# Designing a nanobody against ribosomal protein uL29

The target is large ribosomal subunit protein uL29 from the Asgard group.

Target sequence: MATLKMREIRYMTAVQRKNQLKRLHKDLAHLRAGISTGGSLEKPSQVKQVKKTIARILTVMKENGELESNNT

Starting nanobody, numbered sequentially along the chain: QVQLQESGGGLVAAGGSLRLSCAASGNTFGIDTMGWYRQAPGKERELVASINVAGRTTYADSVKGRFTISRDNAKNTVYLAMASLKPEDTAVYYCAASEGPPLFQPATRPKEFDYWGQGTQVTVSS

Folding the sequences together gives this model.
Amino acid sequence: MATLKMREIRYMTAVQRKNQLKRLHKDLAHLRAGISTGGSLEKPSQVKQVKKTIARILTVMKENGELESNNT
Amino acid sequence: QVQLQESGGGLVAAGGSLRLSCAASGNTFGIDTMGWYRQAPGKERELVASINVAGRTTYADSVKGRFTISRDNAKNTVYLAMASLKPEDTAVYYCAASEGPPLFQPATRPKEFDYWGQGTQVTVSS
Repeated sequence: MATLKMREIRYMTAVQRKNQLKRLHKDLAHLRAGISTGGSLEKPSQVKQVKKTIARILTVMKENGELESNNT
Repeated sequence: QVQLQESGGGLVAAGGSLRLSCAASGNTFGIDTMGWYRQAPGKERELVASINVAGRTTYADSVKGRFTISRDNAKNTVYLAMASLKPEDTAVYYCAASEGPPLFQPATRPKEFDYWGQGTQVTVSS
């Protein structure tokens, strides 16, 4: 199971990135609570993989102006 | 509630080509994987190909090199381009969609798919 590449994240639409981000935050919360999800937790490293994927999605969303503006 | 609408099935001579389409409508908010299954008479439904929102694909060995799955994420539509068709490709082809787990690999097992189309018949004559 491989972490998503930046090109694959850019392939999504803005709506899809937002939806996947919401899902990944939910998955992370379930992993932290120790609750098994519908997607089996066979590897201890899934927390790191989910966190890394969230970070990459946020990076692409920032590049595309899809996050709410925090004008400085 | 998601509806899947298939089109493009029909009768084709062996060696011919056909292109299936499946559009998802309704509350498509959580859809990740879309794919195609087929079921020949007396057989279990089997995966043909699947593709997720990241563009990652899986193909059955029996169709590799002949079939191509693609999708238009903006339209929530998946396509199956079928070339070099054989009589053994004759089956009902079902579109399926999953709201499944994280998008690291596309869904491939029938029970992982939450939504199914009604199916479209593909018949390849010899």

All structures and binding effects described here are inferred by computation, not observed in experiments.

## The three CDR loops

The first variant, I31L/V53I, makes conservative substitutions in the nanobody's CDR1 and CDR2. Neither Ile31 nor Val53 has assignable contacts, because the starting design cannot be placed on the target with confidence. Predicted affinity decreases. The variant's placement is also uncertain, so no contact explains the loss, and the starting design remains the current lead.

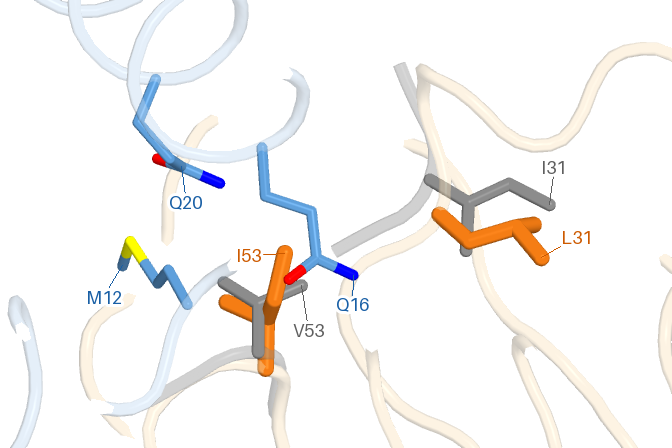
V53I/I31L is shown with target Met12, Gln16 and Gln20, using gray for old side chains, orange for new ones and blue for target residues. These views use one predicted model apiece and draw its polar contacts as dashes; the text goes by what most predictions agree on, which may be fewer bonds.

P101D/F104Y adds a negative charge and a hydroxyl group to CDR3, replacing Pro101 and Phe104, whose partners are likewise undefined. Predicted affinity is essentially unchanged. The added polar groups bring no reliable binding mode, and the pair is not kept.

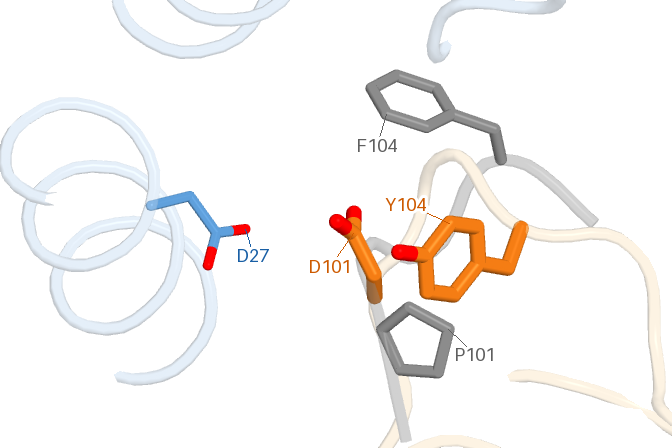
F104Y/P101D is shown in an overlay of the two designs, with target Asp27.

V53F/P102Q puts an aromatic ring in place of Val53 in CDR2 and a flexible amide in place of Pro102 in CDR3, again with no established contacts to lose. This variant scores below the current lead and still has no dependable orientation. Both variants that enlarge Val53 have fared worse, although each carries a second substitution that could be responsible.

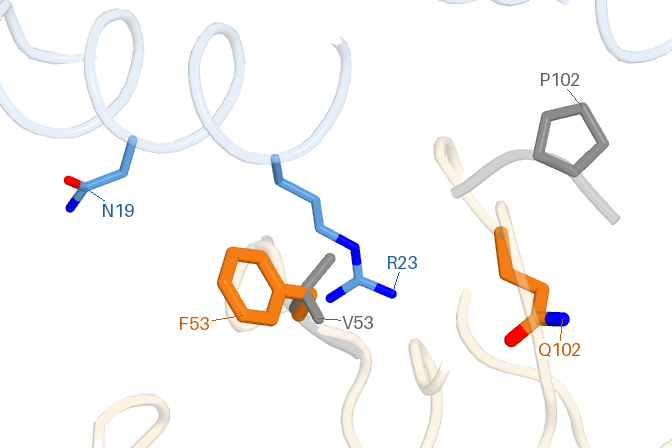
V53F/P102Q is overlaid on the preceding lead, with target Asn19 and Arg23.

P102G/L103T replaces the neighboring CDR3 residues Pro102 and Leu103, neither of which has a known partner. The variant scores level with the current lead. Glycine should loosen the loop and threonine makes it less hydrophobic, but the complex stays poorly defined and the starting sequence is retained.

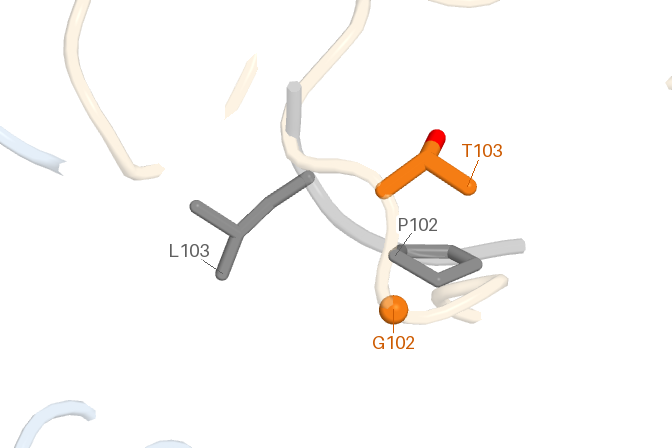
L103T/P102G is shown in an overlay, with no target residue close enough to be drawn.

G30L/G55L installs leucines at Gly30 in CDR1 and Gly55 in CDR2, two positions with no side chain and no assigned contacts. Predicted affinity increases, and the variant becomes the current lead. The nanobody now adopts a credible orientation, with Leu55 packed against target Tyr11 and Leu30 grazing target Asn19. Leucine supplies nonpolar surface and restricts the backbone more than glycine does. Either effect could help settle the complex, and the two substitutions share the credit.

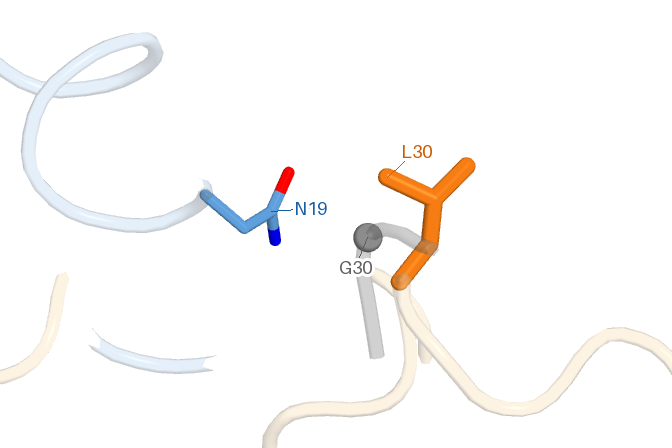
G30L is shown beside target Asn19.

## CDR1, CDR3 and the target helix around Arg23

P101Y/R109N alters CDR3 at Pro101, which only brushes target Arg23, and at Arg109, which has no persistent contact. Predicted affinity stays about the same, and the current lead is unchanged. Tyr101 packs against target Arg23 and Asp27 and forms a hydrogen bond to the Arg23 backbone, while Asn109 remains unengaged. A richer set of contacts does not necessarily improve a design. Here the gain may be offset by losing proline's rigidity or by the substitution at 109.

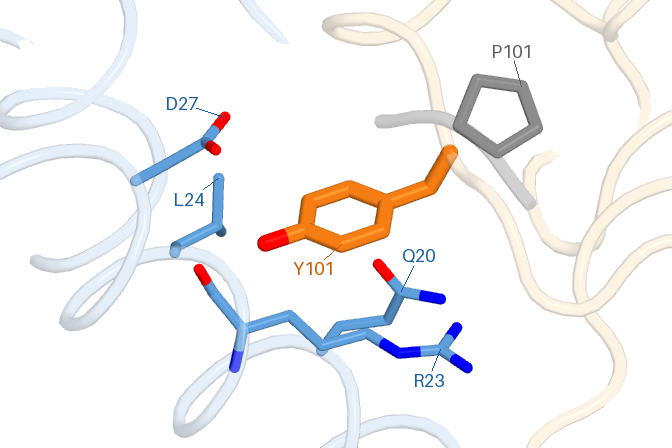
P101Y is shown with target Gln20, Arg23, Leu24 and Asp27.

D32N/Q105E removes a negative charge from CDR1 and adds one to CDR3. Beforehand, Asp32 forms a hydrogen bond with target Gln20, and Gln105 has no lasting partner. The variant scores above the current lead and replaces it. Asn32 makes only glancing contact with target Gln20 and Arg23, whereas Glu105 packs against target Met1. The contact with the target's N-terminus may help, but trading a hydrogen bond for this packing does not clearly explain the improvement.

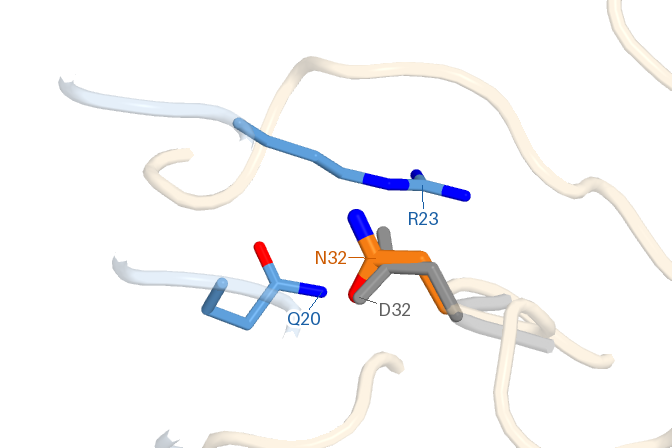
D32N is shown with target Gln20 and Arg23.

L30G/T58A restores glycine in CDR1 and shortens a CDR2 side chain. In the current lead, Leu30 packs against target Asn19 and uses its backbone to hydrogen bond with target Arg23, while Thr58 has no stable contact. Predicted affinity is lower, so both substitutions are dropped. Gly30 preserves the backbone bond but loses the packing. CDR3 also shifts: Phe104 gains target Thr3 but leaves Leu4 and Gln49, and Glu105 leaves target Met1. A plausible inference is that Leu30 helps hold the whole nanobody in register, though T58A may contribute to the loss.

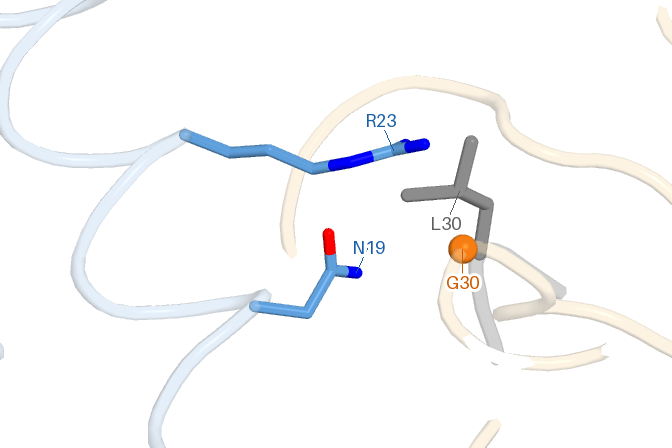
L30G is shown with target Asn19 and Arg23.

## The hydrophobic contacts and their neighboring loop residues

L55F/F104L exchanges aliphatic and aromatic side chains between two contact sites. Leu55 rests on target Tyr11, and Phe104 packs against target Met1, Leu4, Gln49 and Thr53, linking the N-terminal segment to a later helix. Predicted affinity decreases sharply, and the current lead stands. The variant can no longer be positioned reliably. Both new residues are hydrophobic, which suggests that shape matters at one or both sites: phenylalanine may crowd position 55, or leucine may underfill the space at 104.

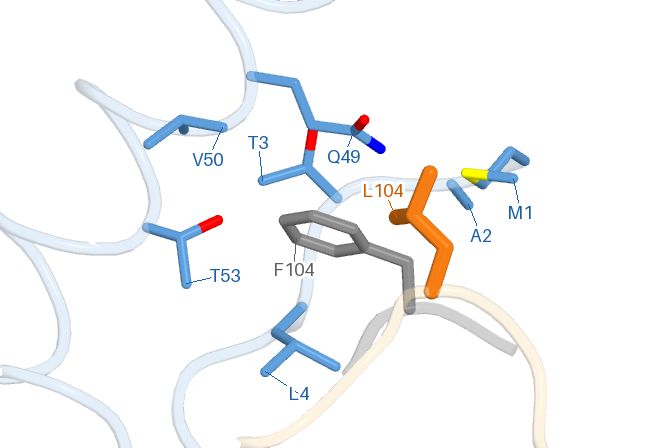
F104L is shown in an overlay with target Met1, Leu4, Gln49, Thr53 and neighboring residues.

F29D/L103Y makes one residue in CDR1 and one in CDR3 more polar. Phe29 interacts with target Asn19 through a backbone hydrogen bond, and Leu103 packs against target Leu4, Met12 and Gln20. Predicted affinity is higher, and both substitutions are carried forward. Asp29 keeps the backbone bond and adds packing against target Val15. Tyr103 lies against target Arg23, with its own backbone hydrogen bonded to target Gln20.

The interface rearranges elsewhere too. Nanobody Ala54 meets target Glu8, while Arg56 loses target Ala2 and Leu4, and Phe104 loses target Gln49. Tyrosine may suit this polar helix face because its ring can rest on the long arginine side chain while its hydroxyl tolerates water. Its contribution cannot be separated from that of Asp29.

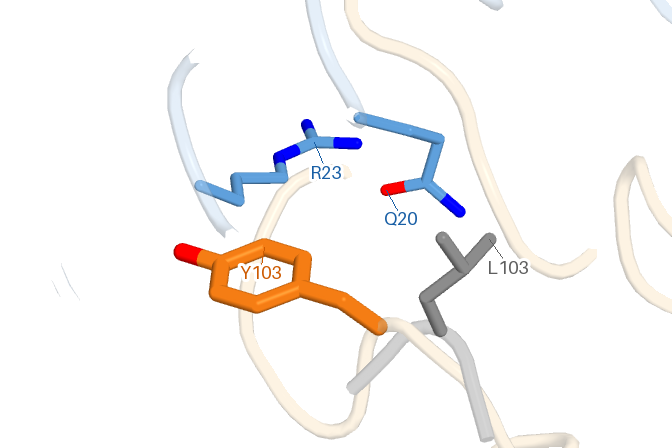
L103Y is shown in an overlay with target Gln20 and Arg23.

L55S/F104W makes one contact residue small and polar and the other larger. Leu55 still sits on target Tyr11, while Phe104 now touches target Ala2, Leu4, Gln20 and Leu24. The variant scores far below the current lead and is discarded. No trustworthy binding mode remains. Serine would offer little nonpolar surface to the target's tyrosine ring, and tryptophan may be too bulky for the phenylalanine site. Either could account for the result.

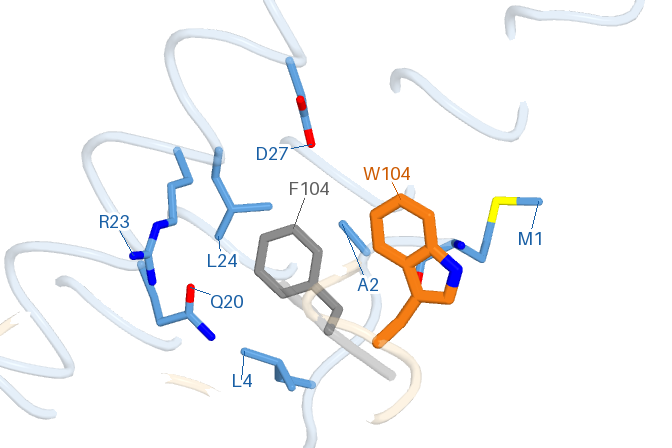
F104W is shown in an overlay with target Ala2, Leu4, Gln20, Leu24 and neighboring residues.

T58A/P102A places alanine at Thr58 in CDR2 and Pro102 in CDR3, neither of which touches the target consistently. Predicted affinity increases, making this the current lead. The alanines do not engage the target either, but other residues move. Nanobody Arg56 regains its hydrogen bond to the backbone of target Ala2 and its packing on Leu4, and the backbone of Gly100 bonds to target Arg23. Meanwhile, Ala54 loses its packing on target Glu8, and Phe104 leaves target Leu24.

The benefit is probably indirect, perhaps because the loops can settle differently. T58A has now appeared in both a lower-scoring and a higher-scoring variant, so its own effect remains unresolved.

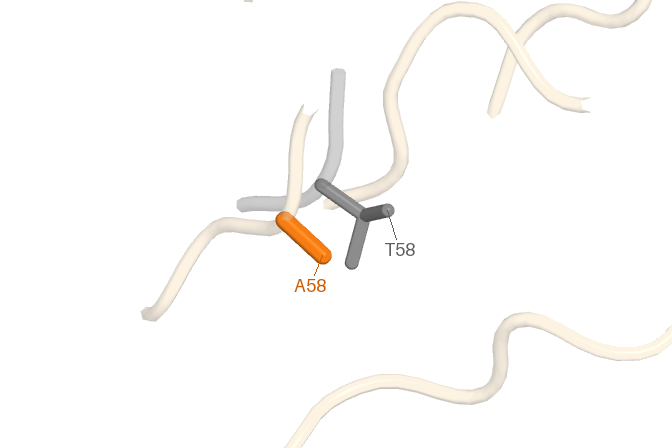
T58A is shown, with no target residue close enough to be drawn.

P101Q/F104V changes CDR3 at Pro101, which lightly touches target Gln20 and Arg23, and at Phe104, which now packs against target Met1, Thr3, Leu4, Gln49 and Thr53. Predicted affinity is much lower, and the pair is not adopted. Gln101 finds no regular partner. Val104 reaches only target Ala2 and Leu4, giving up the link to the later helix. Nanobody Arg56 also loses its hydrogen bond to target Ala2, and Gly100 and Tyr103 lose theirs to target Arg23. Valine seems too short to span the site, although removing Pro101 may also disturb the loop.

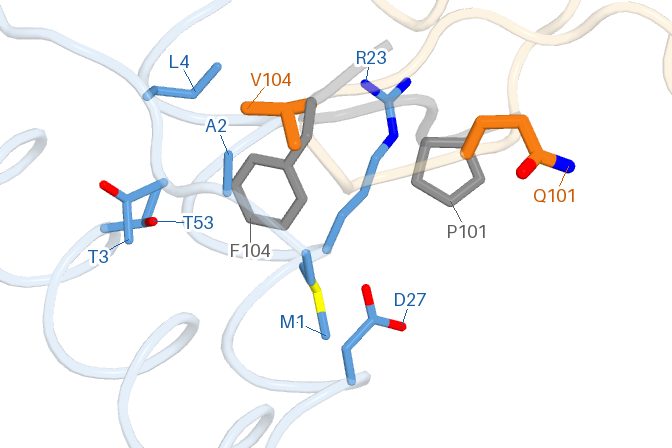
F104V/P101Q is shown with target Met1, Ala2, Leu4, Arg23, Thr53 and neighboring residues.

## CDR2 and the target's N-terminal region

R56T/Y103R substitutes a residue in each of CDR2 and CDR3. Arg56 forms hydrogen bonds to the backbone of target Ala2 and Thr3, packs on Leu4 and makes a salt bridge with Glu8. Tyr103 now lies along target Gln20, Arg23, Leu24 and Asp27, hydrogen bonding to Asp27 and to the backbone of Arg23 and Leu24. Predicted affinity decreases steeply, leaving the current lead in place. The variant has no well-defined orientation. Threonine lacks arginine's reach and charge, while an arginine at 103 would remove the ring and bring positive charge close to target Arg23.

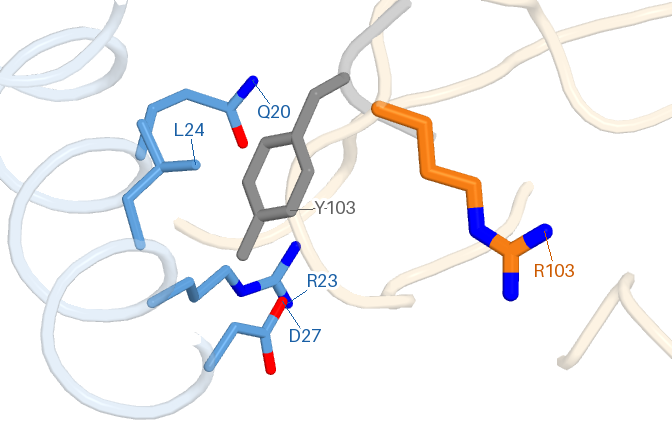
Y103R is shown in an overlay with target Gln20, Arg23, Leu24 and Asp27.

L55F/R56L changes adjacent CDR2 residues: Leu55, the partner of target Tyr11, and Arg56, which joins the target's N-terminal backbone to Glu8. This variant scores well below the current lead, by a large margin, and is set aside. Its placement on the target becomes uncertain. Leucine at 56 could in principle pack on target Leu4, but its side chain can form neither the hydrogen bonds nor the salt bridge. Phe55 again accompanies a large loss, without ever being tested alone.

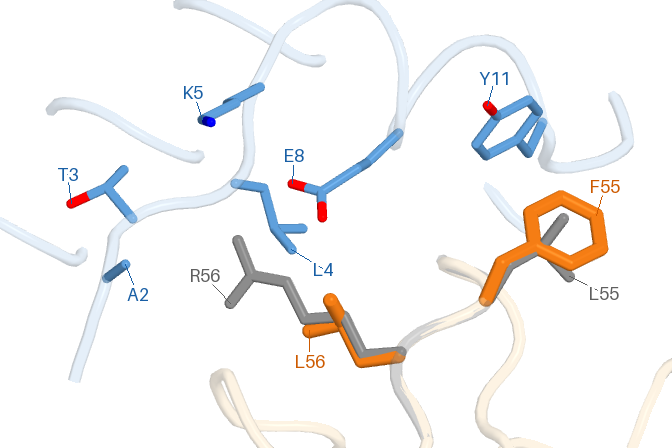
R56L/L55F is shown in an overlay with target Ala2, Thr3, Leu4, Lys5, Glu8 and Tyr11.

A54K/R56K puts lysines at Ala54, which skims target Leu4, Glu8, Tyr11 and Met12, and at Arg56, the salt-bridge partner of target Glu8. Predicted affinity is far lower, and neither substitution is kept. The model no longer settles on a binding mode, even though position 56 remains positive. Lysine may be unable to reproduce the hydrogen-bond pattern of arginine's flat guanidinium group. Alternatively, the long side chain at 54 may not fit where alanine already approaches the target.

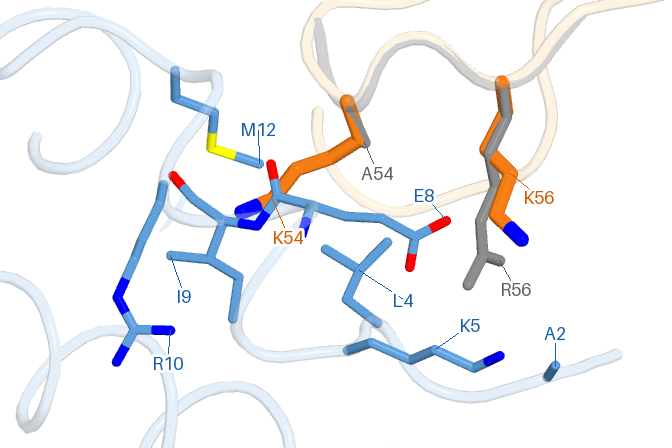
R56K/A54K is shown in an overlay with target Ala2, Leu4, Lys5, Glu8, Met12 and neighboring residues.

A54R/P101D introduces opposite charges at two lightly contacting positions, Ala54 near target Glu8 and Met12, and Pro101 near target Gln20 and Arg23. The result is a large decrease in predicted affinity, so the current lead is retained. Although each new charge has a possible partner in target Glu8 or Arg23, no reliable complex emerges. Crowding at 54 would fit both the arginine and lysine results. Asp101 could also be repelled by target Asp27, though the earlier variant containing it, made before any orientation was established, showed no change.

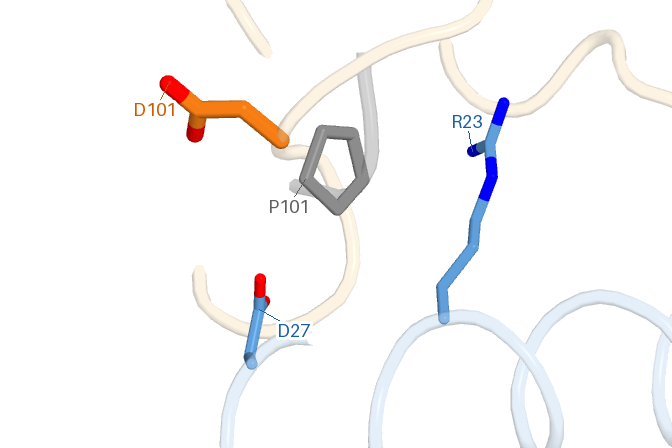
P101D is shown in an overlay with target Arg23 and Asp27.

R56L/F104S replaces Arg56, with its polar links to target Ala2, Thr3 and Glu8, and Phe104, with its packing from target Met1 and Leu4 across to Gln49 and Thr53. The variant scores far below the current lead and is not carried forward. Again, the nanobody cannot be located on the target with confidence. The likely reason is that both side chains gripping the target's N-terminal segment are removed together.

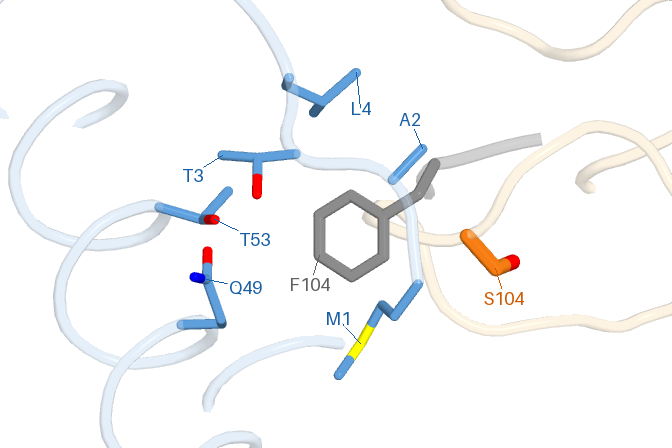
F104S is shown with target Met1, Ala2, Thr3, Leu4, Gln49 and Thr53.

## The assembled interface

The best design overall is the lead established by T58A/P102A, which also carries G30L/G55L, D32N/Q105E and F29D/L103Y. Its predicted affinity is far higher than that of the starting nanobody, and its interface is modelled with confidence.

Final nanobody: QVQLQESGGGLVAAGGSLRLSCAASGNTDLINTMGWYRQAPGKERELVASINVALRTAYADSVKGRFTISRDNAKNTVYLAMASLKPEDTAVYYCAASEGPAYFEPATRPKEFDYWGQGTQVTVSS

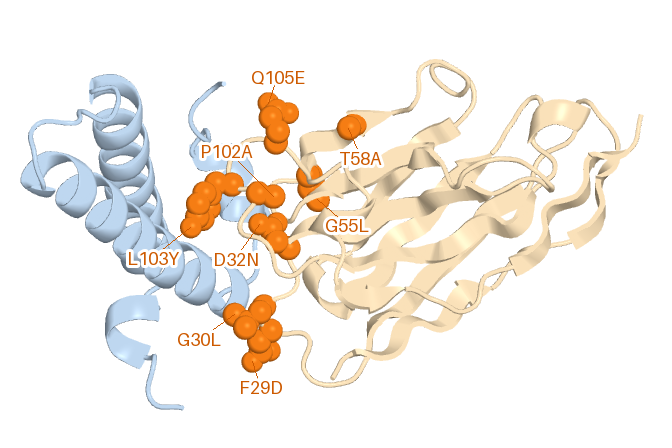
The final complex shows the target in pale blue and the nanobody in pale orange, with side chains that differ from the start as orange spheres.

Around the target's N-terminal segment, the predictions favor keeping nanobody Arg56 and Phe104. Arginine combines backbone hydrogen bonds with a salt bridge to target Glu8, and phenylalanine spans from target Met1 and Leu4 to Gln49 and Thr53. Beside them, the predictions favor a medium aliphatic residue, Leu55, against target Tyr11, and a small one at nanobody position 54. Nanobody Val53 packs on target Met12, Gln16 and Gln20, while framework Asn73 hydrogen bonds to target Gln16 and the Tyr11 backbone.

Along the target helix from Val15 to Asp27, the favored design combines packing with hydrogen bonds. Nanobody Asp29 packs on target Val15 and bonds to Asn19 through its backbone, and Leu30 packs on that same asparagine. Target Arg23 is held by the backbones of nanobody Leu30, Glu99 and Gly100, so loop shape probably matters as much as side-chain identity. Position 103 suits tyrosine, an aromatic residue that can also hydrogen bond, here to target Asp27 and the helix backbone.

The predictions argue against glycine at nanobody position 30, long basic residues at 54, phenylalanine or serine at 55, threonine, leucine or lysine at 56, arginine at 103, and smaller side chains or tryptophan at 104. Because every substitution was made as part of a pair, these preferences are inferences, best supported at positions 55, 56 and 104, where different replacements repeatedly accompany large predicted losses.